Target, an SCP domain-containing protein from Mortierellaceae (possibly a single domain of it): MTKPGEHLDPEGTAVGTAVVLSEAEKKSILDAHNTFRARHGAPAVIWNADAANGGKYGENLAAGHKNFTTAIQGWYDEVNKYNFNKPGFGSGTGHFTQVVWKRTKTIGCVRRTCPKWTMYICEYDPPGNIATWDNLYFRDNVTPRQW

Starting minibinder, 69 residues: MEKTVEDQELEDLLKAVEKSEVDPSKPRPFSFLGNGNPKGAEAAEILFRYANDEISYEEFRSLIYKLIQ

The site centers on an exposed strand of the target, around L61 and A63, which pairs with binder residues F30 to F32. On one side, the binder's following loop and first helix meet target F89, S91 and H95. On the other, its second helix lies across target C114, W117 and M119. All structures and effects here are computed by a structural model, plausible but never measured. Throughout, mutated residues are the binder's and their contact partners are the target's.

## Round 1: S31D and N35V

S31 hydrogen-bonds to W75 and rests against H95, while N35 bonds to the Y57 backbone and touches E59. Under these mutations, predicted affinity moves downward. D31 keeps the W75 bond and adds H65, but brings negative charge near target E78. V35 loses the Y57 bond, and the binder shifts. Either the repulsion or the lost bond could be responsible.

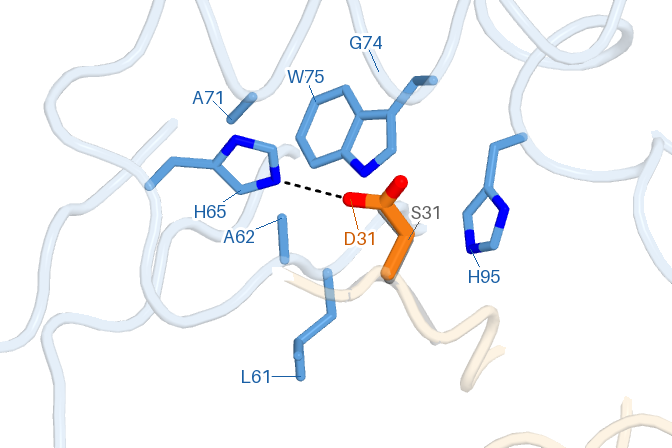
S31D near target H65, W75 and H95, with the old side chain gray, the new one orange and target residues blue. Only one of the repeated predictions is pictured each time, with dashes for its possible hydrogen bonds; the discussion ignores those that don't recur across predictions.

## Round 2: A44M and N52M

A44 grazes L61, and N52 brushes V15, G16, C114 and P115. The pair makes predicted binding essentially no different. M44 reaches E59 and L61, and M52 settles against the same neighbors, so there seems to be room but little reward for filling it.

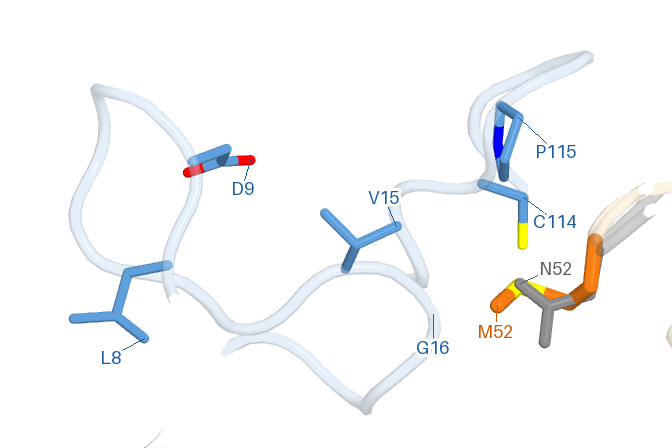
N52M beside target V15, G16, C114 and P115.

## Round 3: E6V and E45Q

Neither glutamate has a steady partner. The resulting binder is expected to grip about as firmly as the current lead. V6 stays clear of the target and Q45 only skims H7 and P10, as suits peripheral positions.

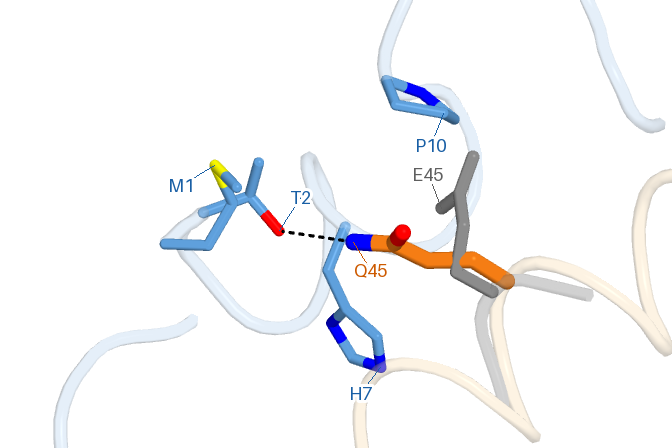
E45Q near target H7 and P10.

## Round 4: E6Q and L33P

E6 is off the interface, whereas L33 nestles against F89, G94 and H95 and bonds to H95 through its backbone. With these mutations, the target is predicted to find the binder a looser partner. Neither new residue holds a contact. Proline is the likelier culprit, since it lacks an amide hydrogen and constrains the loop.

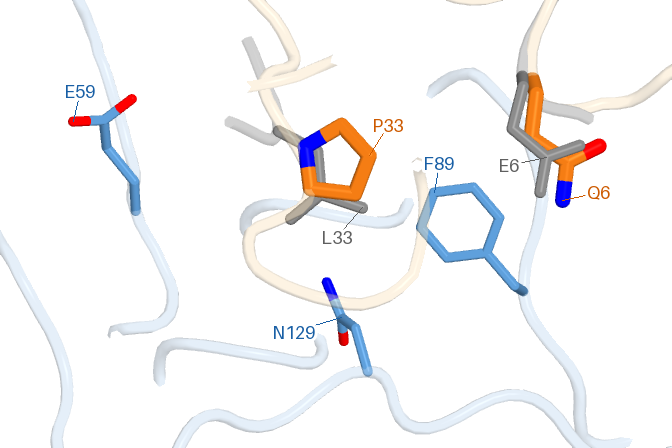
L33P and E6Q with target E59, F89 and N129, the old binder laid onto the new pose.

## Round 5: E9S and G36Q

E9 grazes S91, and G36 has no steady partner. The short version: better predicted binding, and this becomes the current lead. S9 still only grazes S91, but Q36 lies against F89 and hydrogen-bonds to the N129 backbone. Its long, neutral, polar side chain probably supplies the gain, though the mutations are not tested apart.

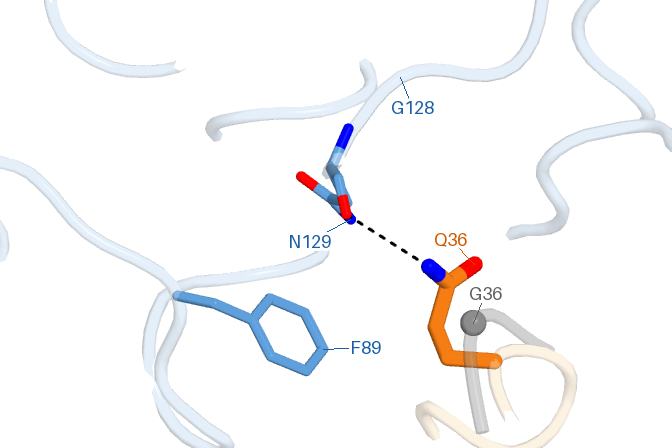
G36Q beside target F89, G128 and N129.

## Round 6: F32L and Q36K

F32 makes backbone hydrogen bonds to L61 and H95, and Q36 holds F89 and N129. Under this pair, modelled affinity drops sharply. L32 touches L61 without those bonds, and K36 loses its partners. The aromatic ring may help hold the strand in register, but the loss of glutamine could matter too.

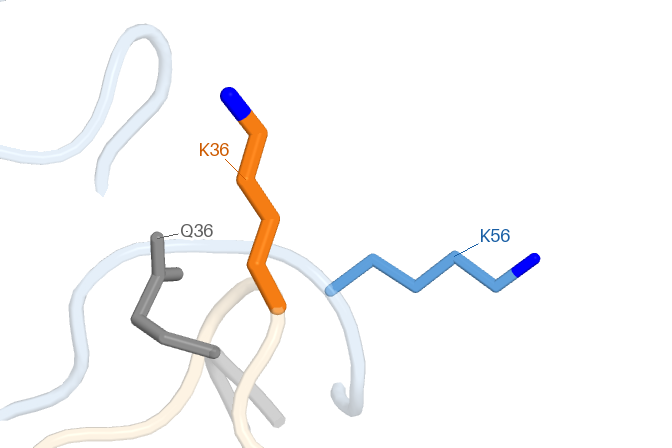
Q36K with target K56, the old binder laid onto the new pose.

## Round 7: P29S and D53E

P29 sits against G64 and H65, while D53 touches P115 and forms a salt bridge with K116. These mutations make predicted binding much weaker. S29 bonds to H65, but E53 loses the salt bridge. The binder shifts, breaking the strand pairing at A63 and L61 and the bond from binder S31 to W75. Proline's rigidity and aspartate's shorter reach may both help seat the binder.

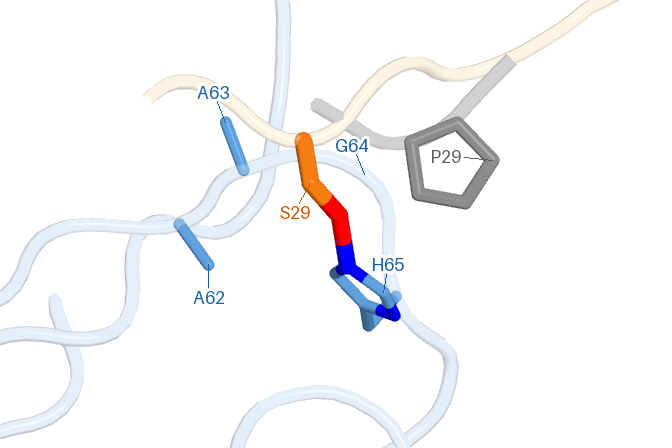
P29S beside target A63, G64 and H65.

## Round 8: G34T and E45D

Neither G34 nor E45 has a steady partner. The pair yields a binder predicted to grip more firmly, and it becomes the current lead. D45 remains free, while T34 hydrogen-bonds to E59. Binder N35 now meets F89, and binder Q36 gains G58. Threonine plausibly both anchors and stiffens the loop, although its effect is not isolated.

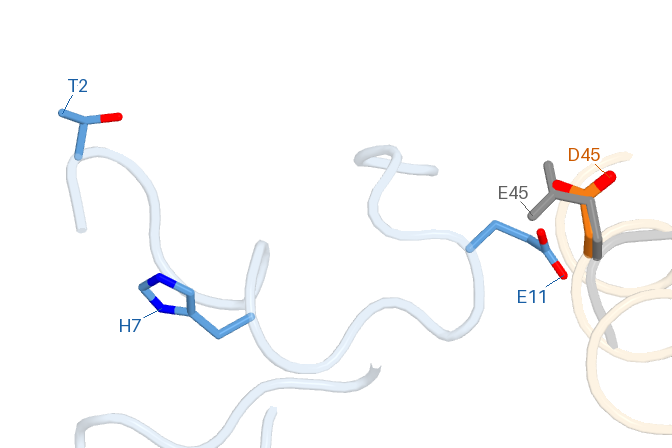
E45D near target T2, H7 and E11.

## Round 9: Q8S and D45E

Q8 leans on S91, and D45 has no steady partner. With these changes, the target is expected to find the binder a much looser partner. Neither replacement holds a contact. The binder shifts, and although its N52 gains a bond to the G16 backbone, its loop loses the new F89 and G58 contacts. Serine may be too short to brace the first helix, but the reversion at 45 cannot be excluded.

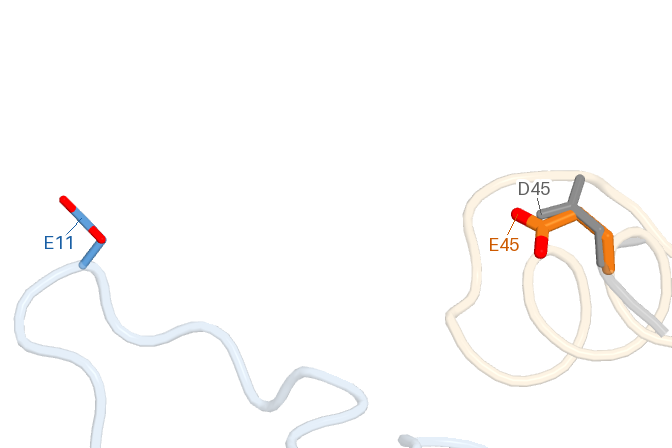
D45E near target E11.

## Round 10: L33N and Y65K

L33 now contacts F89, S91, G94 and H95, while binder Y65 is off the interface. The short version: far worse predicted binding. N33 keeps F89 and the H95 bond but gives up S91 and G94, binder Q36 leaves G58, and K65 makes no contact. A polar amide probably substitutes poorly for leucine against these rings.

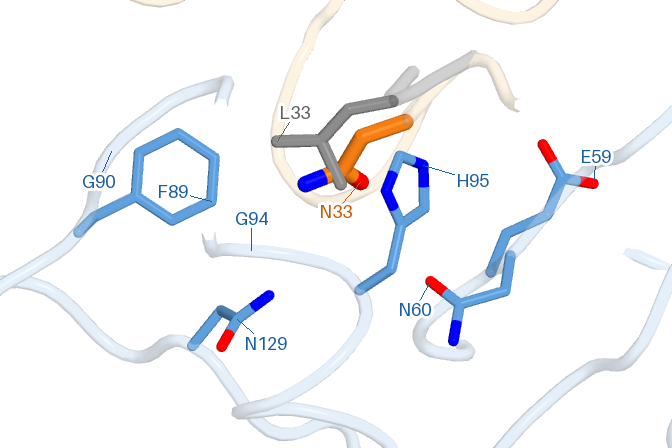
L33N beside target F89, G94 and H95.

## Round 11: T34V and N52D

T34 bonds to E59, and N52 touches V15. Under these mutations, computed affinity falls steeply. V34 contacts E59 and L61 but has no hydroxyl to donate, and D52 puts a charge beside nonpolar V15. Both could hurt, and the loop also lets go of S91 and G58.

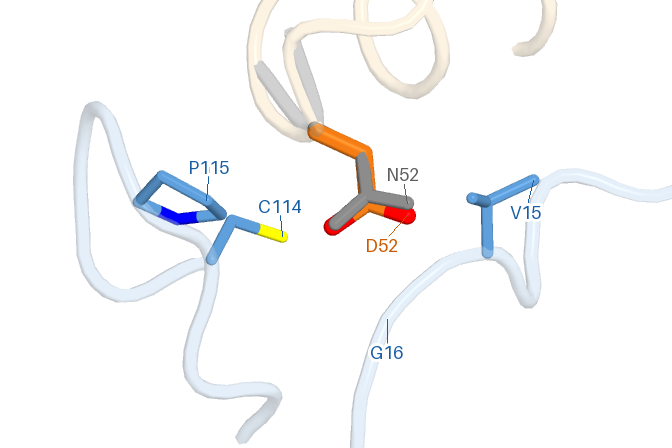
N52D beside target V15, G16, C114 and P115.

## Round 12: Q8W and Q36W

Q8 rests on S91, while Q36 now lies along Y57 and G58 and bonds to the G128 backbone. The tryptophans make predicted binding much weaker. W8 only skims S91, and W36 touches N129 without a hydrogen bond. The binder shifts, pulling its V5 off G90 and S91 and moving its N35 from F89 to E59. The rings are probably too bulky for this seating.

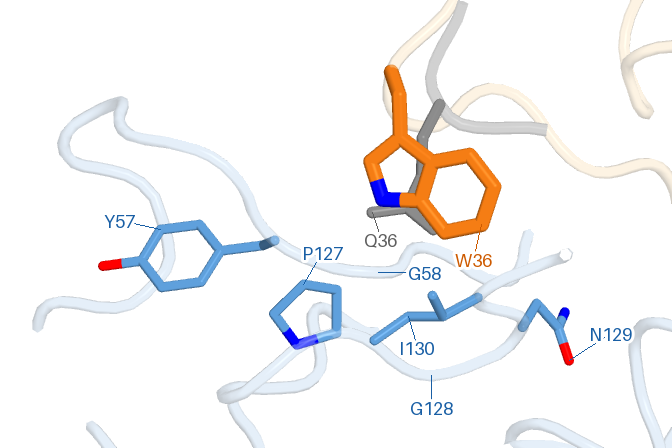
Q36W among target Y57, G58, G128 and N129.

## Round 13: L33S and A41V

L33 fills the space by F89 and H95, and A41 has no steady partner. This binder is predicted to grip far less firmly than the current lead. V41 stays free, while S33 trades all of leucine's contacts for a bond to the E59 backbone. Binder Q36 exchanges G58 for P127, and binder N52 bonds to G16. The new bonds apparently cannot repay the lost hydrophobic packing.

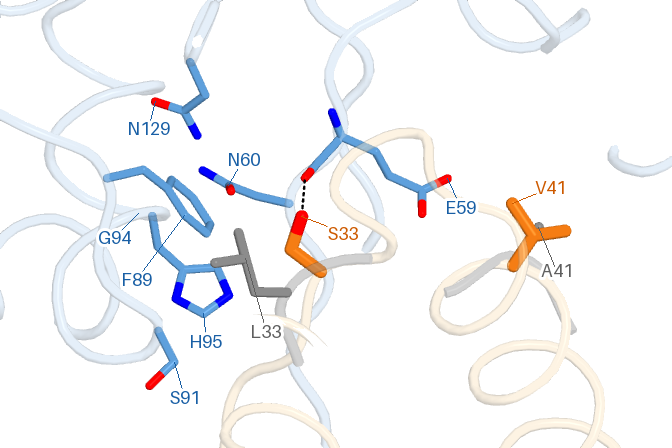
L33S and A41V, with target E59, F89 and H95.

## Round 14: S20A and T34V

S20 hydrogen-bonds to W117, and T34 to E59. With both replaced, the target is predicted to find the binder a looser partner. A20 merely brushes W117, V34 again touches E59 and L61, and binder Q36 leaves G58. Valine nearly matches threonine in shape, which points to the hydroxyl, although both mutations remove one.

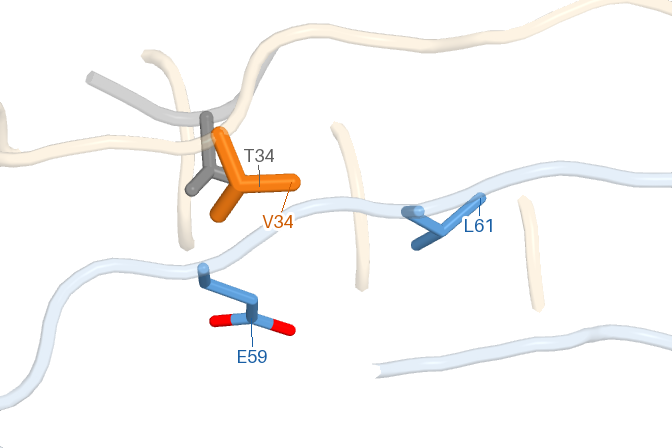
T34V beside target E59 and L61.

## Round 15: E42N and L47F

E42 has no steady partner, and L47 fits against W117 and M119. The short version: much worse predicted binding. N42 stays free. F47 keeps leucine's partners and adds A63, but the binder shifts, and its N35 and Q36 lose F89 and G58. The larger ring may wedge the binder out of position.

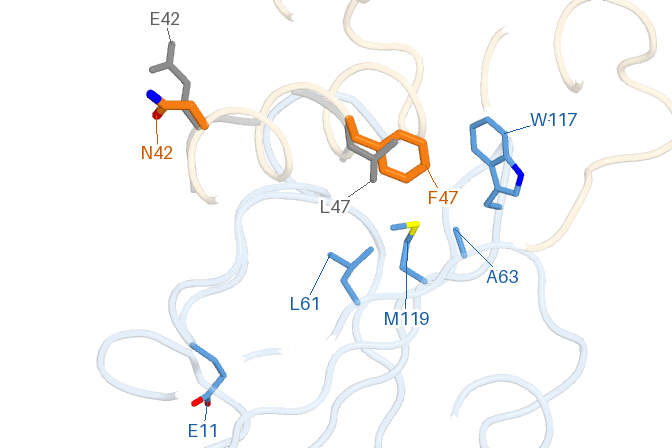
L47F and E42N, with target A63, W117 and M119.

## Round 16: L33N and N52D

L33 sits against F89, S91, G94 and H95, and N52 against V15. Under this combination, predicted affinity moves far downward. N33 keeps most of its partners, and D52 even forms a salt bridge with R112, though binder Q36 again leaves G58. The contacts alone hardly explain so large a drop, and the cost of stripping water from these polar groups may contribute.

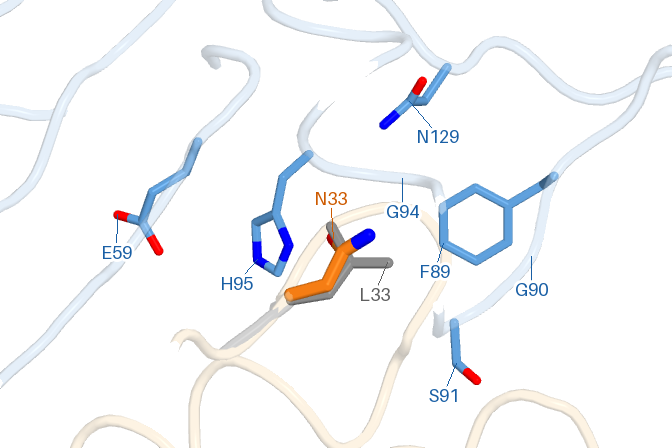
L33N among target F89, S91, G94 and H95.

## Round 17: S31Q and A51F

S31 bonds to W75, while A51 tucks against C114 and W117 and pairs its backbone with K116. These mutations make predicted binding much weaker. The model cannot place the binder reliably, so there are no new contacts to read. Both positions may simply lack room for larger side chains.

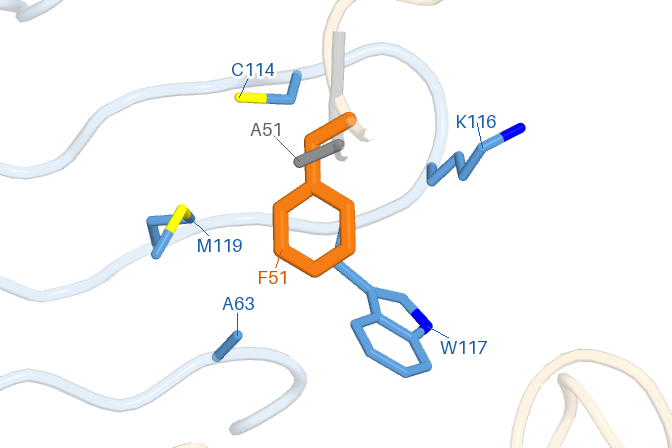
A51F near target C114, K116 and W117.

## Round 18: P29L and Y50D

P29 meets G64 and H65, and Y50 lies against K116 and W117. This binder is expected to grip far less firmly than the current lead. Again the bound arrangement is too uncertain to interpret. Loosening the entry to the strand and replacing an aromatic ring with a charge are both plausible causes.

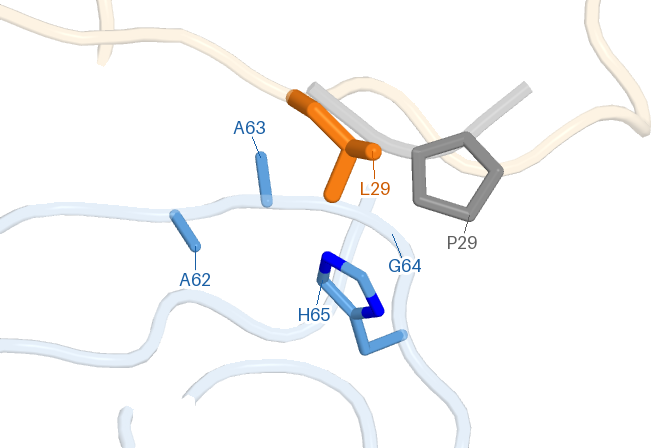
P29L near target G64 and H65, the variant laid onto the earlier design's pose.

## The resulting design

The best design comes from round 8 and carries E9S, G34T, G36Q and E45D. It is predicted to bind far better than the start, with a confidently modelled interface.

Final sequence: MEKTVEDQSLEDLLKAVEKSEVDPSKPRPFSFLTNQNPKGAEAADILFRYANDEISYEEFRSLIYKLIQ

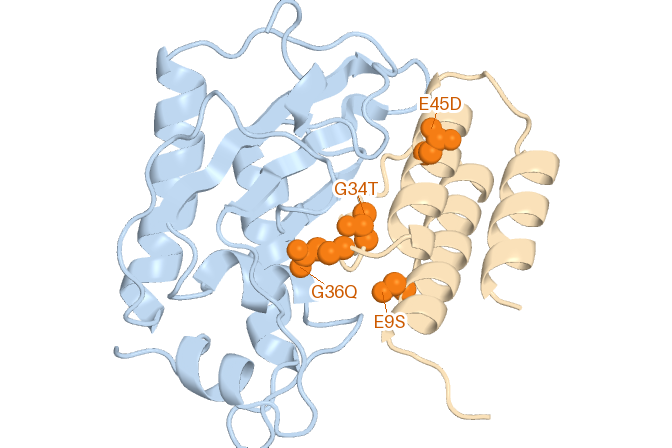
The final complex, with the target pale blue, the binder pale orange and side chains that differ from the start as orange spheres.

## What this target wants

Since mutations always come in pairs, preferences at single positions are inferences. The predictions favor a binder strand paired with target L61 and A63, with rigid P29 leading into F30, small neutral S31 and aromatic F32. In the following loop they favor hydrophobic L33 against target F89 and H95, a hydroxyl at 34 for target E59, and glutamine at 36 to reach the target backbone near G128.

Around target W117, they favor the binder's L47, F48, Y50 and small A51, with S20 offering a hydrogen bond and D53 pairing with target K116. Binder V5, Q8 and D12 brace the first helix near target S91.

They disfavor proline or polar residues at binder position 33, acids at 31 and 52, and bulky rings at 8, 36, 47 and 51. Added contacts seem to offer little when they unseat the strand or loop.